# Fitting a Small Protein to an Exposed Strand on an Acetyltransferase

The target is thialysine N-epsilon-acetyltransferase isoform X1 from the sea anemone *Nematostella vectensis*. The chemical problem is a mixed surface: an exposed strand offers its backbone for pairing, while its side chains alternate between greasy and positively charged. Beside it runs a helix with an acidic residue, and nearby lie more aromatic and charged groups. A binder must satisfy all of these at once. The structures and binding effects described here were computed, not measured in a laboratory.

Target sequence: MGDLKSDPGMSSCQFRIRLASADDCEAIHHFIKQLSEDVKMAPGSLQTTAQGLRRDKDYFECLFAEARIPGTAADHPVTWKPVGCVIYLFAFSVYFGRQLNVILVYTDPHYRGKGIGRALMKTVAETATANGIRQVMWTTAESNKSAISFYKSFGATSTPRHRFTLMSEALTLLTEEPEDARFWRENDPICIKNTQPINHTLNGTRCNAHVETDRKRNDRKEVHTKPDENNNILFARK

Starting binder sequence: MSLLQRARAALLRALGLSPDDRDDRLRFFPAVVEYDADDDDDRAVRAVLVLRRETDDGEIERFSATVER

The two are predicted to dock like this:
Amino acid sequence: MGDLKSDPGMSSCQFRIRLASADDCEAIHHFIKQLSEDVKMAPGSLQTTAQGLRRDKDYFECLFAEARIPGTAADHPVTWKPVGCVIYLFAFSVYFGRQLNVILVYTDPHYRGKGIGRALMKTVAETATANGIRQVMWTTAESNKSAISFYKSFGATSTPRHRFTLMSEALTLLTEEPEDARFWRENDPICIKNTQPINHTLNGTRCNAHVETDRKRNDRKEVHTKPDENNNILFARK
Amino acid sequence: MSLLQRARAALLRALGLSPDDRDDRLRFFPAVVEYDADDDDDRAVRAVLVLRRETDDGEIERFSATVER
């Protein structure tokens, strides 16, 4: 049985959801680190930084949850403590059109059970409807039963899917030509003898083959997409 | 209607815009939604909605509406 005195964030708490700014990137990254620890990522495997988030702020949107901490006597005015966030992308589904893709939902454990997570998701849903967007999608680990129950409580449905990731090393390898295989296919022994430097004749020509494709992108309309089982190709704008 | 829906309606009316416009140069962002500990926890007490509009020149205009319960 607990004390009559509750944690300041436990019983009743004034809080707000607000749009994050570049000034919030340290706090946002702090939550990303806490989430990475909660899901037991390998130490040192987290690749993002607060400075990287600030640099790449046009790639994502963030709603920030803050709890009001009442002022004490002469030394402290009212302050707002960061207690959670949601990060989402403006995106596109080939089946349903424009969508919001939520990529992180986090609430400080000391502030859970107070409606903050629901308010974050409600604000995402209201952002979608305000913009004529009819779908909000996200994923969670199958083992996270409490999150699944929480999402189902406001009508979300789910279908299990594999999520594939092609990491930078494998990504690079996939883009390379199998030069040795081409050499061997043309002539078995003579290809060995024809190890003359094709390499010194490969300057630049392969690199300019797609220059026109880059100029057709509209930089103001570029969207970063996460490949997923829904076949979504995303274009995010700020 | 929620506070954000009311703020959206106010912005559309002030700018002479149709609720059904599919102009991708317009984007709405909830800037603030506040909840009061002493009231119904399920309902916001104040909201600020921002509309961003990209002009033909590529400039960004911002408009806001504040609504309270």
């Amino acid at each position: 049985m607990g004390d009559l005195k509750s944690d300041p964030g436990m019983s009743s708490c004034q809080f707000r959801i607000r749009l994050a700014s570049a000034d919030d990137c340290e706090a946002i990254h702090h939550f990303i680190k806490q989430l990475s620890e909660d899901v037991k990522m390998a130490p040192g495997s987290l690749q993002t930084t607060a400075q990287g988030l600030r640099r790449d702020k046009d790639y994502f949107e963030c709603l920030f949850a803050e709890a009001r901490i009442p002022g004490t006597a002469a030394d402290h005015p009212v302050t707002w403590k960061p207690v959670g966030c949601v990060i989402y992308l403006f995106a596109f589904s080939v089946y349903f059109g424009r969508q919001l893709n939520v990529i992180l939902v986090y609430t400080d454990p000391h502030y859970r059970g107070k409606g903050i997570g629901r308010a974050l998701m409600k604000t995402v849903a209201e952002t979608a409807t305000a913009n004529g967007i009819r779908q909000v999608m996200w994923t969670t680990a199958e083992s996270n039963k409490s999150a699944i129950s929480f999402y189902k409580s406001f009508g979300a449905t789910s279908t299990p899917r594999h999520r594939f990731t092609l990491m930078s090393e494998a990504l690079t390898l996939l883009t390379e030509e199998p030069e040795d295989a081409r050499f061997w296919r043309e002539n078995d022994p003579i290809c060995i003898k024809n190890t003359q430097p094709i390499n010194h004749t490969l300057n630049g020509t392969r690199c300019n083959a797609h220059v026109e494709t880059d100029r057709k992108r509209n930089d103001r309309k570029e969207v970063h997409t996460k490949p997923d089982e829904n076949n979504n190709i995303l274009f995010a704008r700020k | 209607m929620s506070l954000l829906q009311r703020a959206r309606a106010a912005l559309l009316r002030a700018l002479g815009l149709s609720p059904d416009d599919r102009d991708d140069r317009l984007r709405f962002f909830p800037a603030v939604v506040e909840y009061d500990a002493d009231d119904d926890d399920d309902r916001a007490v104040r909201a600020v909605l921002v509309l961003r509009r990209e002009t033909d020149d590529g400039e960004i205009e911002r408009f806001s509406a504040t609504v309270e319960r």

In the starting model, the binder's first strand lay along target residues Phe15 to Leu19, with backbone hydrogen bonds from binder Ala31, Val33 and Tyr35. Binder Phe28 and Phe29 packed on the target's Asn131 and Phe90 regions, and the binder's first helix approached target Glu126 and Ala130. Each mutant below was compared with the incumbent, the best design so far.

## 1. Val32→Ser and Ala37→Val

Relative to the incumbent, Val32→Ser with Ala37→Val was predicted to make the interaction with the target far weaker. Binder Val32, on the strand, had only grazed target Ile17 and Arg18; Ala37, in the following loop, had packed on Ser12, Cys13 and Gln14. The mutant's binding pose could not be modelled reliably, so its new contacts are unknown. Serine's polarity may have suited the strand poorly, but the pair cannot be separated. The incumbent stayed.

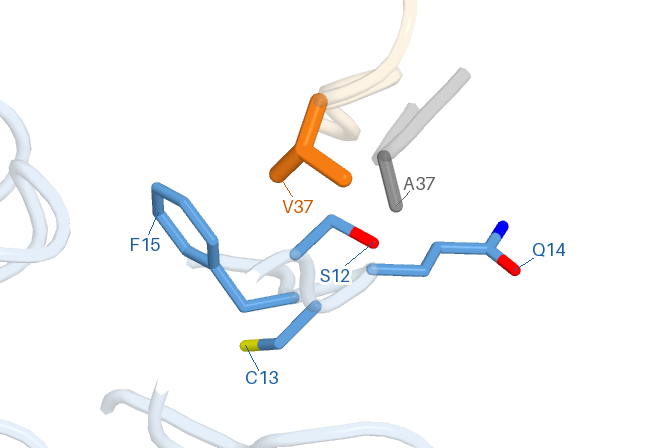
Close-up of Ala37→Val laid onto the earlier design's pose, with the old side chain gray, the new one orange, and target Ser12, Cys13, Gln14 and Phe15 blue. Only one of the repeated predictions is pictured each time, with dashes for its possible hydrogen bonds; the text counts only contacts that most of the models share.

## 2. Ser2→Asp and Arg52→Lys

Assessed Ser2→Asp with Arg52→Lys; the binder was predicted to perform like the incumbent. Ser2, near the start of the chain, had hydrogen-bonded to target Glu126. Asp2 instead placed a second negative charge near that glutamate. Residue 52 had no steady target contact before or after. The hydrogen bond may therefore have mattered little. Neither edit was kept.

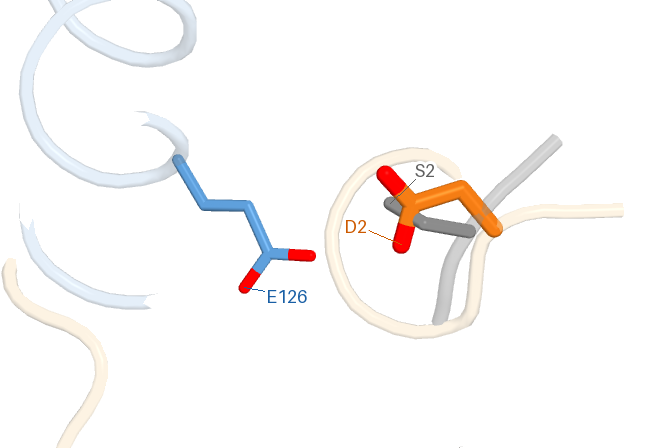
Close-up of Ser2→Asp beside target Glu126.

## 3. Arg22→Tyr and Asp24→Ser

In terms of binding the target, Arg22→Tyr with Asp24→Ser presumably made the binder superior to the incumbent. Arg22, in the loop before the strand, had touched nothing steadily; Tyr22 packed on target Asn131 and Gly132. Asp24 had only brushed target Lys221, and Ser24 lost even that. The broad aromatic ring probably helped by covering surface left open before. Both edits were carried forward.

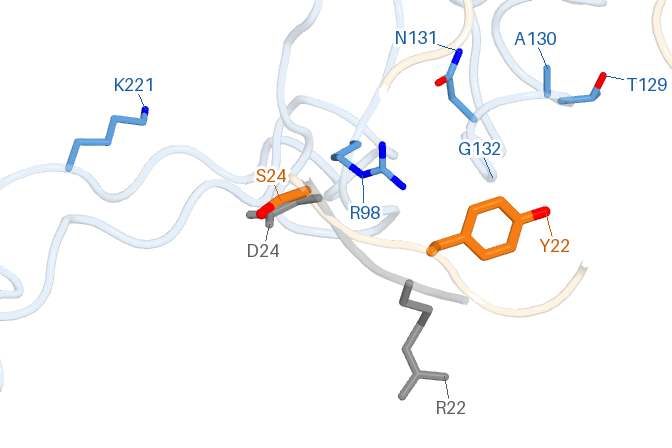
Close-up of Arg22→Tyr and Asp24→Ser, with target Arg98, Asn131, Gly132 and Lys221 among the residues drawn.

## 4. Leu4→Met and Asp41→Gly

Versus the incumbent, the Leu4→Met, Asp41→Gly mutant was probably an equally good binder. On the first helix, Met4 still packed on target Glu126, as Leu4 had. Residue 41, in a loop, made no steady contact either way. The pose shifted: Ala37 gained packing on target Ser12, while Ser2 lost its hydrogen bond to Glu126. Leucine and methionine are similarly sized and nonpolar, which may explain the tolerance. The incumbent stayed.

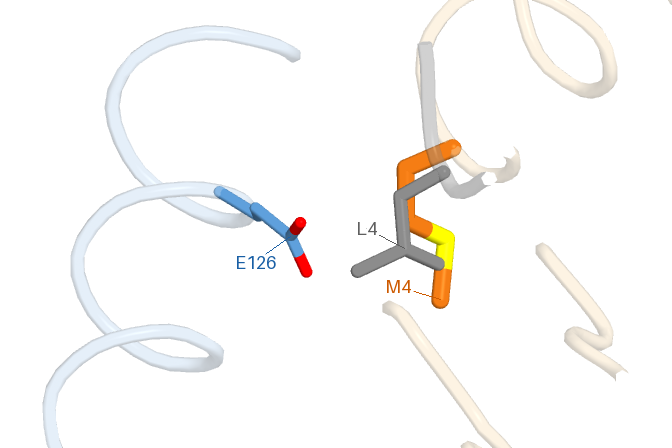
Close-up of Leu4→Met beside target Glu126.

## 5. Tyr22→Arg and Val32→Glu

Were the binder to take on Tyr22→Arg and Val32→Glu, the predicted result would be a loss of binding. Tyr22's packing on target Asn131 and Gly132 disappeared, and Arg22 sat near target Arg98, which carries the same charge. On the strand, Glu32 packed on target Arg16 and formed a salt bridge with it, where Val32 had barely met Ile17. The pose also shifted. Repulsion at Arg98 may have outweighed the new salt bridge. Both edits were dropped.

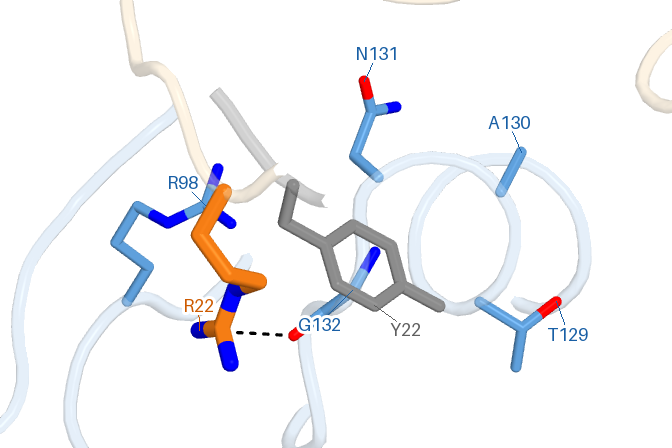
Close-up of Tyr22→Arg, with target Arg98, Thr129, Ala130, Asn131 and Gly132.

## 6. Tyr22→Leu, Phe28→Leu, Phe29→Arg and Glu34→Phe

Following Tyr22→Leu, Phe28→Leu, Phe29→Arg and Glu34→Phe, the complex with the target was predicted to be much less stable. Leu22 kept Asn131 but lost Gly132. Leu28 kept Ala130 and its backbone hydrogen bond to Asn131, but no longer packed on Asn131. Arg29 gained a salt bridge with target Glu61 and lost Phe90. Phe34 exchanged Cys13 for Trp80 while keeping Arg16. Nearby, Pro30 and Val32 gained contacts. The loss of aromatic packing is a plausible cause, though four edits came together. None was kept.

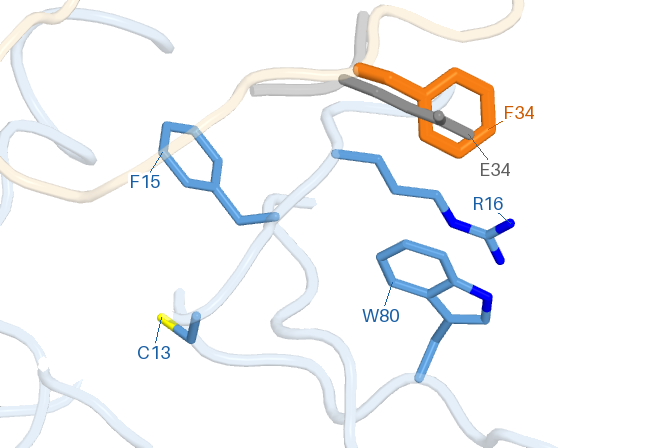
Close-up of Glu34→Phe, with target Cys13, Phe15, Arg16 and Trp80.

## 7. Arg8→Val, Phe28→Met, Ala31→Phe and Tyr35→Phe

Relative to the incumbent, Arg8→Val, Phe28→Met, Ala31→Phe and Tyr35→Phe together were predicted to make the interaction with the target far weaker. Helix residue Arg8 had packed on target Ala130 and hydrogen-bonded to its backbone. Phe28 had packed on Ala130 and Asn131, Ala31 had paired with Leu19, and Tyr35 had paired with Gln14 and Phe15 while packing on Phe15 and Ala119. No trustworthy arrangement emerged for the mutant. Valine cannot replace arginine's side-chain hydrogen bond, one possible cost among several. The incumbent stayed.

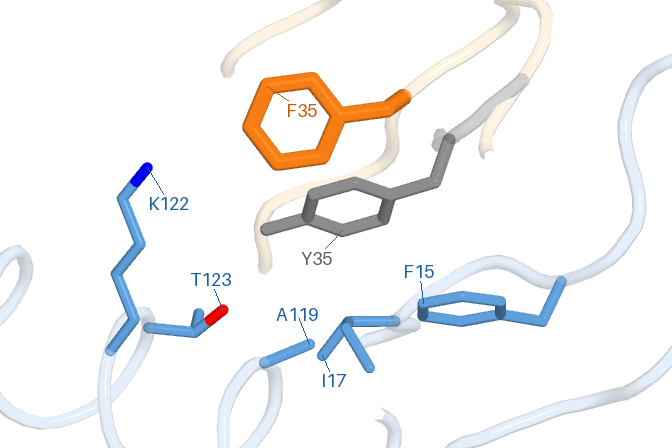
Close-up of Tyr35→Phe laid onto the earlier design's pose, with target Phe15, Ile17, Ala119, Lys122 and Thr123.

## 8. Tyr22→Gln and Asp38→Glu

Assessed Tyr22→Gln with Asp38→Glu; the binder was predicted to underperform the incumbent. Tyr22's packing on target Asn131 and Gly132 vanished, leaving Gln22 with a faint touch on Arg98. In the loop after the strand, Asp38 had only skimmed target Ser12, and Glu38 had no steady contact. Glutamine lacks the aromatic ring, which probably explains much of the lost packing. Both edits were dropped.

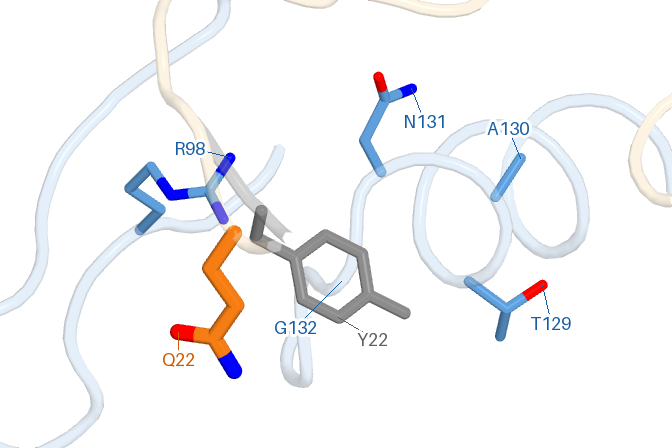
Close-up of Tyr22→Gln, with target Arg98, Thr129, Ala130, Asn131 and Gly132.

## 9. Arg8→Lys and Glu34→Lys

In terms of binding the target, Arg8→Lys with Glu34→Lys presumably made the binder far inferior to the incumbent. Arg8 had packed on target Ala130 and hydrogen-bonded to its backbone; Glu34, on the strand, had packed on Cys13 and Arg16. The mutant's placement was too uncertain to read contacts from. Lys34 would put a positive charge near positively charged Arg16, a likely but unproven penalty. Neither edit was kept.

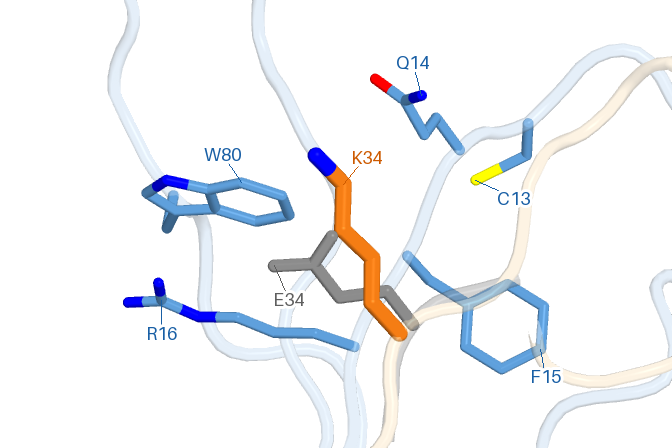
Close-up of Glu34→Lys, with target Cys13, Gln14, Phe15, Arg16 and Trp80.

## 10. Ala31→Ile and Ala37→Thr

Versus the incumbent, the Ala31→Ile, Ala37→Thr mutant was probably the weaker binder. Ile31 kept the backbone pairing with target Leu19 and added packing on it. Thr37 packed on Cys13, Gln14 and Phe15, and its side chain hydrogen-bonded to Cys13's backbone, but Ala37's backbone pairing with Ser12 was lost. That loss may have contributed; otherwise the contacts do not explain the result. The incumbent stayed.

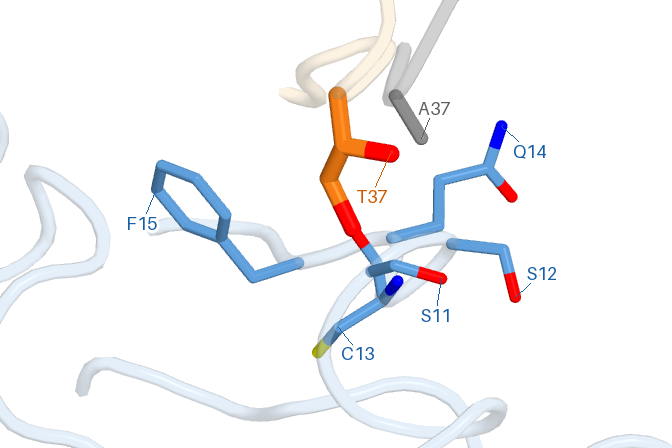
Close-up of Ala37→Thr, with the old binder laid onto the new pose and target Ser11, Ser12, Cys13, Gln14 and Phe15 drawn.

## 11. Arg8→Leu, Ala31→Ser, Val32→Ile and Asp36→Glu

Were the binder to take on Arg8→Leu, Ala31→Ser, Val32→Ile and Asp36→Glu, the predicted result would be essentially no change in binding. Leu8 still packed on target Ala130 but lost the hydrogen bond. Ser31 kept its pairing with Leu19, and Ile32 gained packing on Arg16 and Arg18. Glu36 gave up Asp36's hydrogen bond to Ser12 for a slight touch on Gln14. As the pose shifted, Tyr22 gained a hydrogen bond to Ala130's backbone and Glu34 lost Arg16. Gains and losses may have balanced. None was kept.

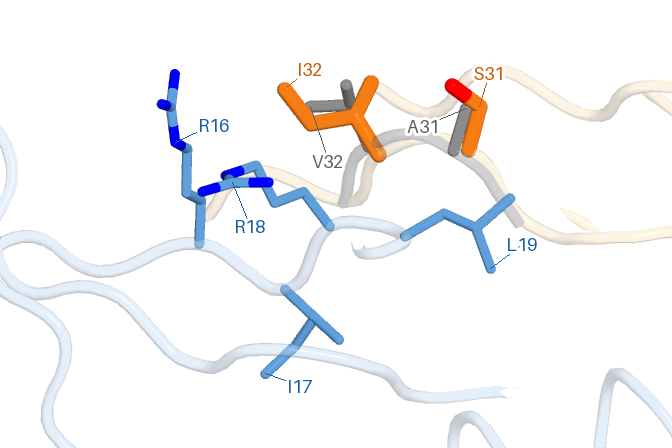
Close-up of Ala31→Ser and Val32→Ile, with the old binder laid onto the new pose and target Arg16, Ile17, Arg18 and Leu19 drawn.

## 12. Leu4→Lys, Ala31→Ile, Val32→Ile and Glu34→Asp

Following Leu4→Lys, Ala31→Ile, Val32→Ile and Glu34→Asp, the complex with the target was predicted to be much less stable. Before the edits, Leu4 packed on target Glu126, Ala31 paired with Leu19, Val32 grazed Ile17, and Glu34 packed on Cys13 and Arg16. The model could not settle the mutant's pose. Lys4 might have been expected to attract Glu126, so simple charge matching does not account for the failure. The incumbent stayed.

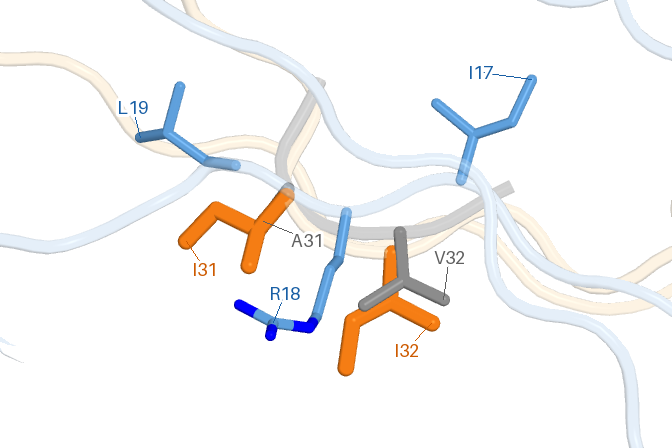
Close-up of Ala31→Ile and Val32→Ile, with target Ile17, Arg18 and Leu19.

## 13. Leu26→Ile, Ala31→Leu, Val32→Leu and Asp41→Gly

Relative to the incumbent, Leu26→Ile, Ala31→Leu, Val32→Leu and Asp41→Gly together were predicted to make the interaction with the target stronger. Leu31 kept its pairing with target Leu19 and packed on it too. Leu32 packed on Arg16 and Arg18, where Val32 had scarcely met Ile17. Ile26 still only grazed Asn131, Gly41 lightly touched Phe15, and unedited Asp42 gained a salt bridge with Arg118. The larger nonpolar side chains may have helped in combination, but no single edit can be credited. All four were carried forward.

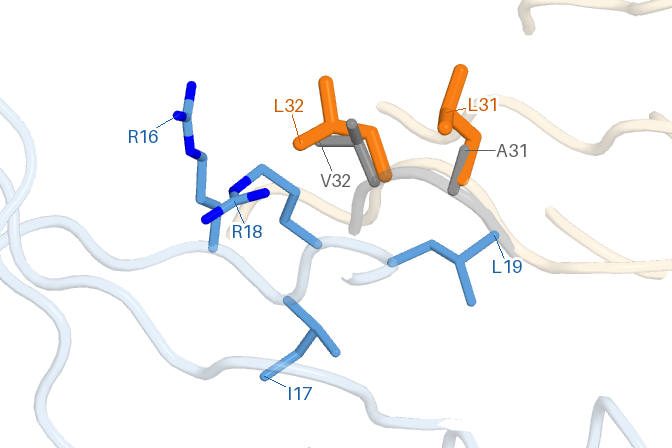
Close-up of Ala31→Leu and Val32→Leu, with target Arg16, Ile17, Arg18 and Leu19.

## 14. Asp42→Pro and Arg52→Asp

Assessed Asp42→Pro with Arg52→Asp; the binder was predicted to outperform the incumbent. Loop residue Asp42 had held a salt bridge with target Arg118 and a backbone hydrogen bond to Lys122. Pro42 gave up both and packed on Phe15. Residue 52 stayed clear of the target. With the shifted pose, Asp36 gained a hydrogen bond to Gln14, while Ala37 lost packing there. Nonpolar proline probably suits aromatic Phe15, though residue 52's share is unknown. Both edits were carried forward.

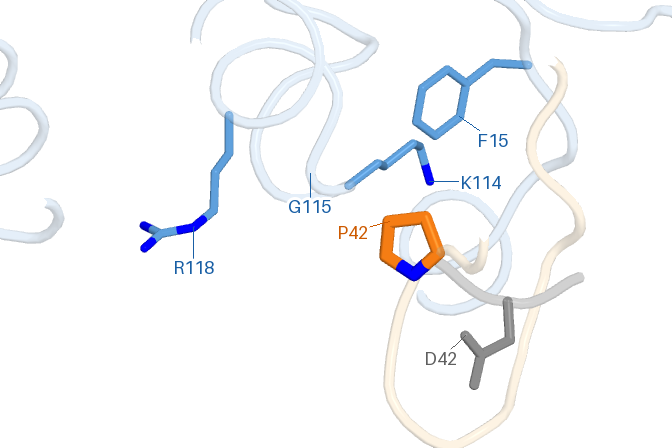
Close-up of Asp42→Pro, with target Phe15, Lys114, Gly115 and Arg118.

## 15. Leu4→Met and Phe28→Val

In terms of binding the target, Leu4→Met with Phe28→Val presumably made the binder inferior to the incumbent. Met4 still packed on target Glu126. Val28 kept Ala130 and the backbone hydrogen bond to Asn131, but lost its packing on Asn131. The pose shifted, with Pro42 gaining Gly115 and Ser2 losing Glu126. Valine's smaller size is the likelier cause, since Leu4→Met had appeared earlier without a predicted penalty. Both edits were dropped.

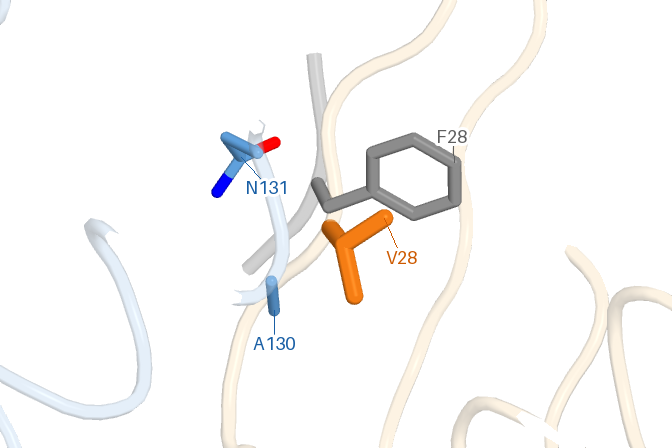
Close-up of Phe28→Val, with target Ala130 and Asn131.

## 16. Leu4→Met and Asp38→Ser

Versus the incumbent, the Leu4→Met, Asp38→Ser mutant was probably an equally good binder. Met4 again packed on target Glu126, and residue 38 made no steady contact before or after. The pose shifted, and Ser2's hydrogen bond to Glu126 was lost. The similar nonpolar character of leucine and methionine may account for the tolerance at position 4. The incumbent stayed.

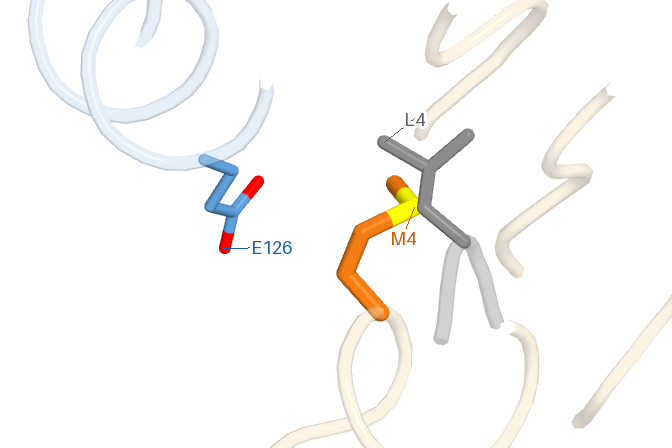
Close-up of Leu4→Met beside target Glu126.

## 17. Arg25→Phe and Tyr35→Arg

Were the binder to take on Arg25→Phe and Tyr35→Arg, the predicted result would be a large loss of binding. Residue 25, in the loop before the strand, had no steady contact either way. Arg35 kept the backbone pairing with target Phe15 and the packing on Phe15 and Ala119. The pose shifted: Tyr22 moved from Arg98 to Asn131 and Gly132, and Pro30 gained Leu63. Charged arginine may suit Phe15 less well than aromatic tyrosine, but the contacts do not explain so large a drop. Neither edit was kept.

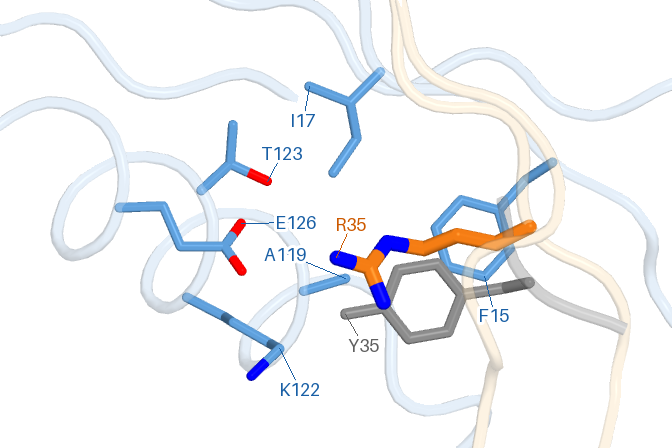
Close-up of Tyr35→Arg, with target Phe15, Ile17, Ala119, Lys122, Thr123 and Glu126.

## The final design

The best design was the mutant carrying Asp42→Pro and Arg52→Asp on top of the earlier accepted edits. It was predicted to bind far better than the starting design.

Final binder sequence: MSLLQRARAALLRALGLSPDDYDSRIRFFPLLVEYDADDDGPRAVRAVLVLDRETDDGEIERFSATVER

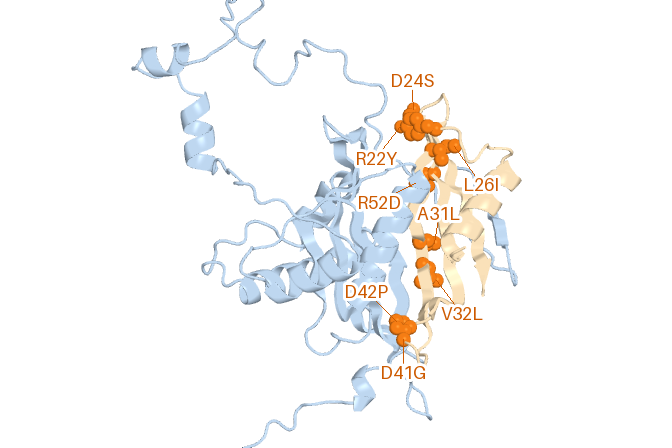
The whole final complex, with the target pale blue, the binder pale orange, and side chains that differ from the start shown as orange spheres.

## What this target wants from a binder

The predictions favor a binder strand paired with target Phe15, Ile17 and Leu19. Along it, they favor leucine at positions 31 and 32, although these arrived together with other edits. Serine and glutamate at 32 appeared only in weaker mutants, while isoleucine at 31 or 32 gave mixed or poor results.

Aromatic side chains carry much of the rest. Tyr22 is the best supported: arginine, leucine and glutamine there all came with predicted losses. Phe28 is favored beside Ala130 and Asn131, since every smaller replacement came with a loss. Keeping Phe29 near Phe90 and Tyr35 near Phe15 also looks prudent, though their replacements were never tested alone.

Glu34 suits the neighborhood of positively charged Arg16, and each replacement fell in a much weaker mutant. Arg8 is a sensible default beside Ala130, although leucine was tolerated in one combination. Ala37 is best left small, and proline at 42 is favored against Phe15.

Position 4 accepts leucine or methionine, and position 2 seems forgiving. What the predictions advise against is positive charge near Arg16 or Arg98, shrinking the aromatic residues, and judging an edit by its contact gains alone: several mutants gained contacts and were still predicted to bind less well.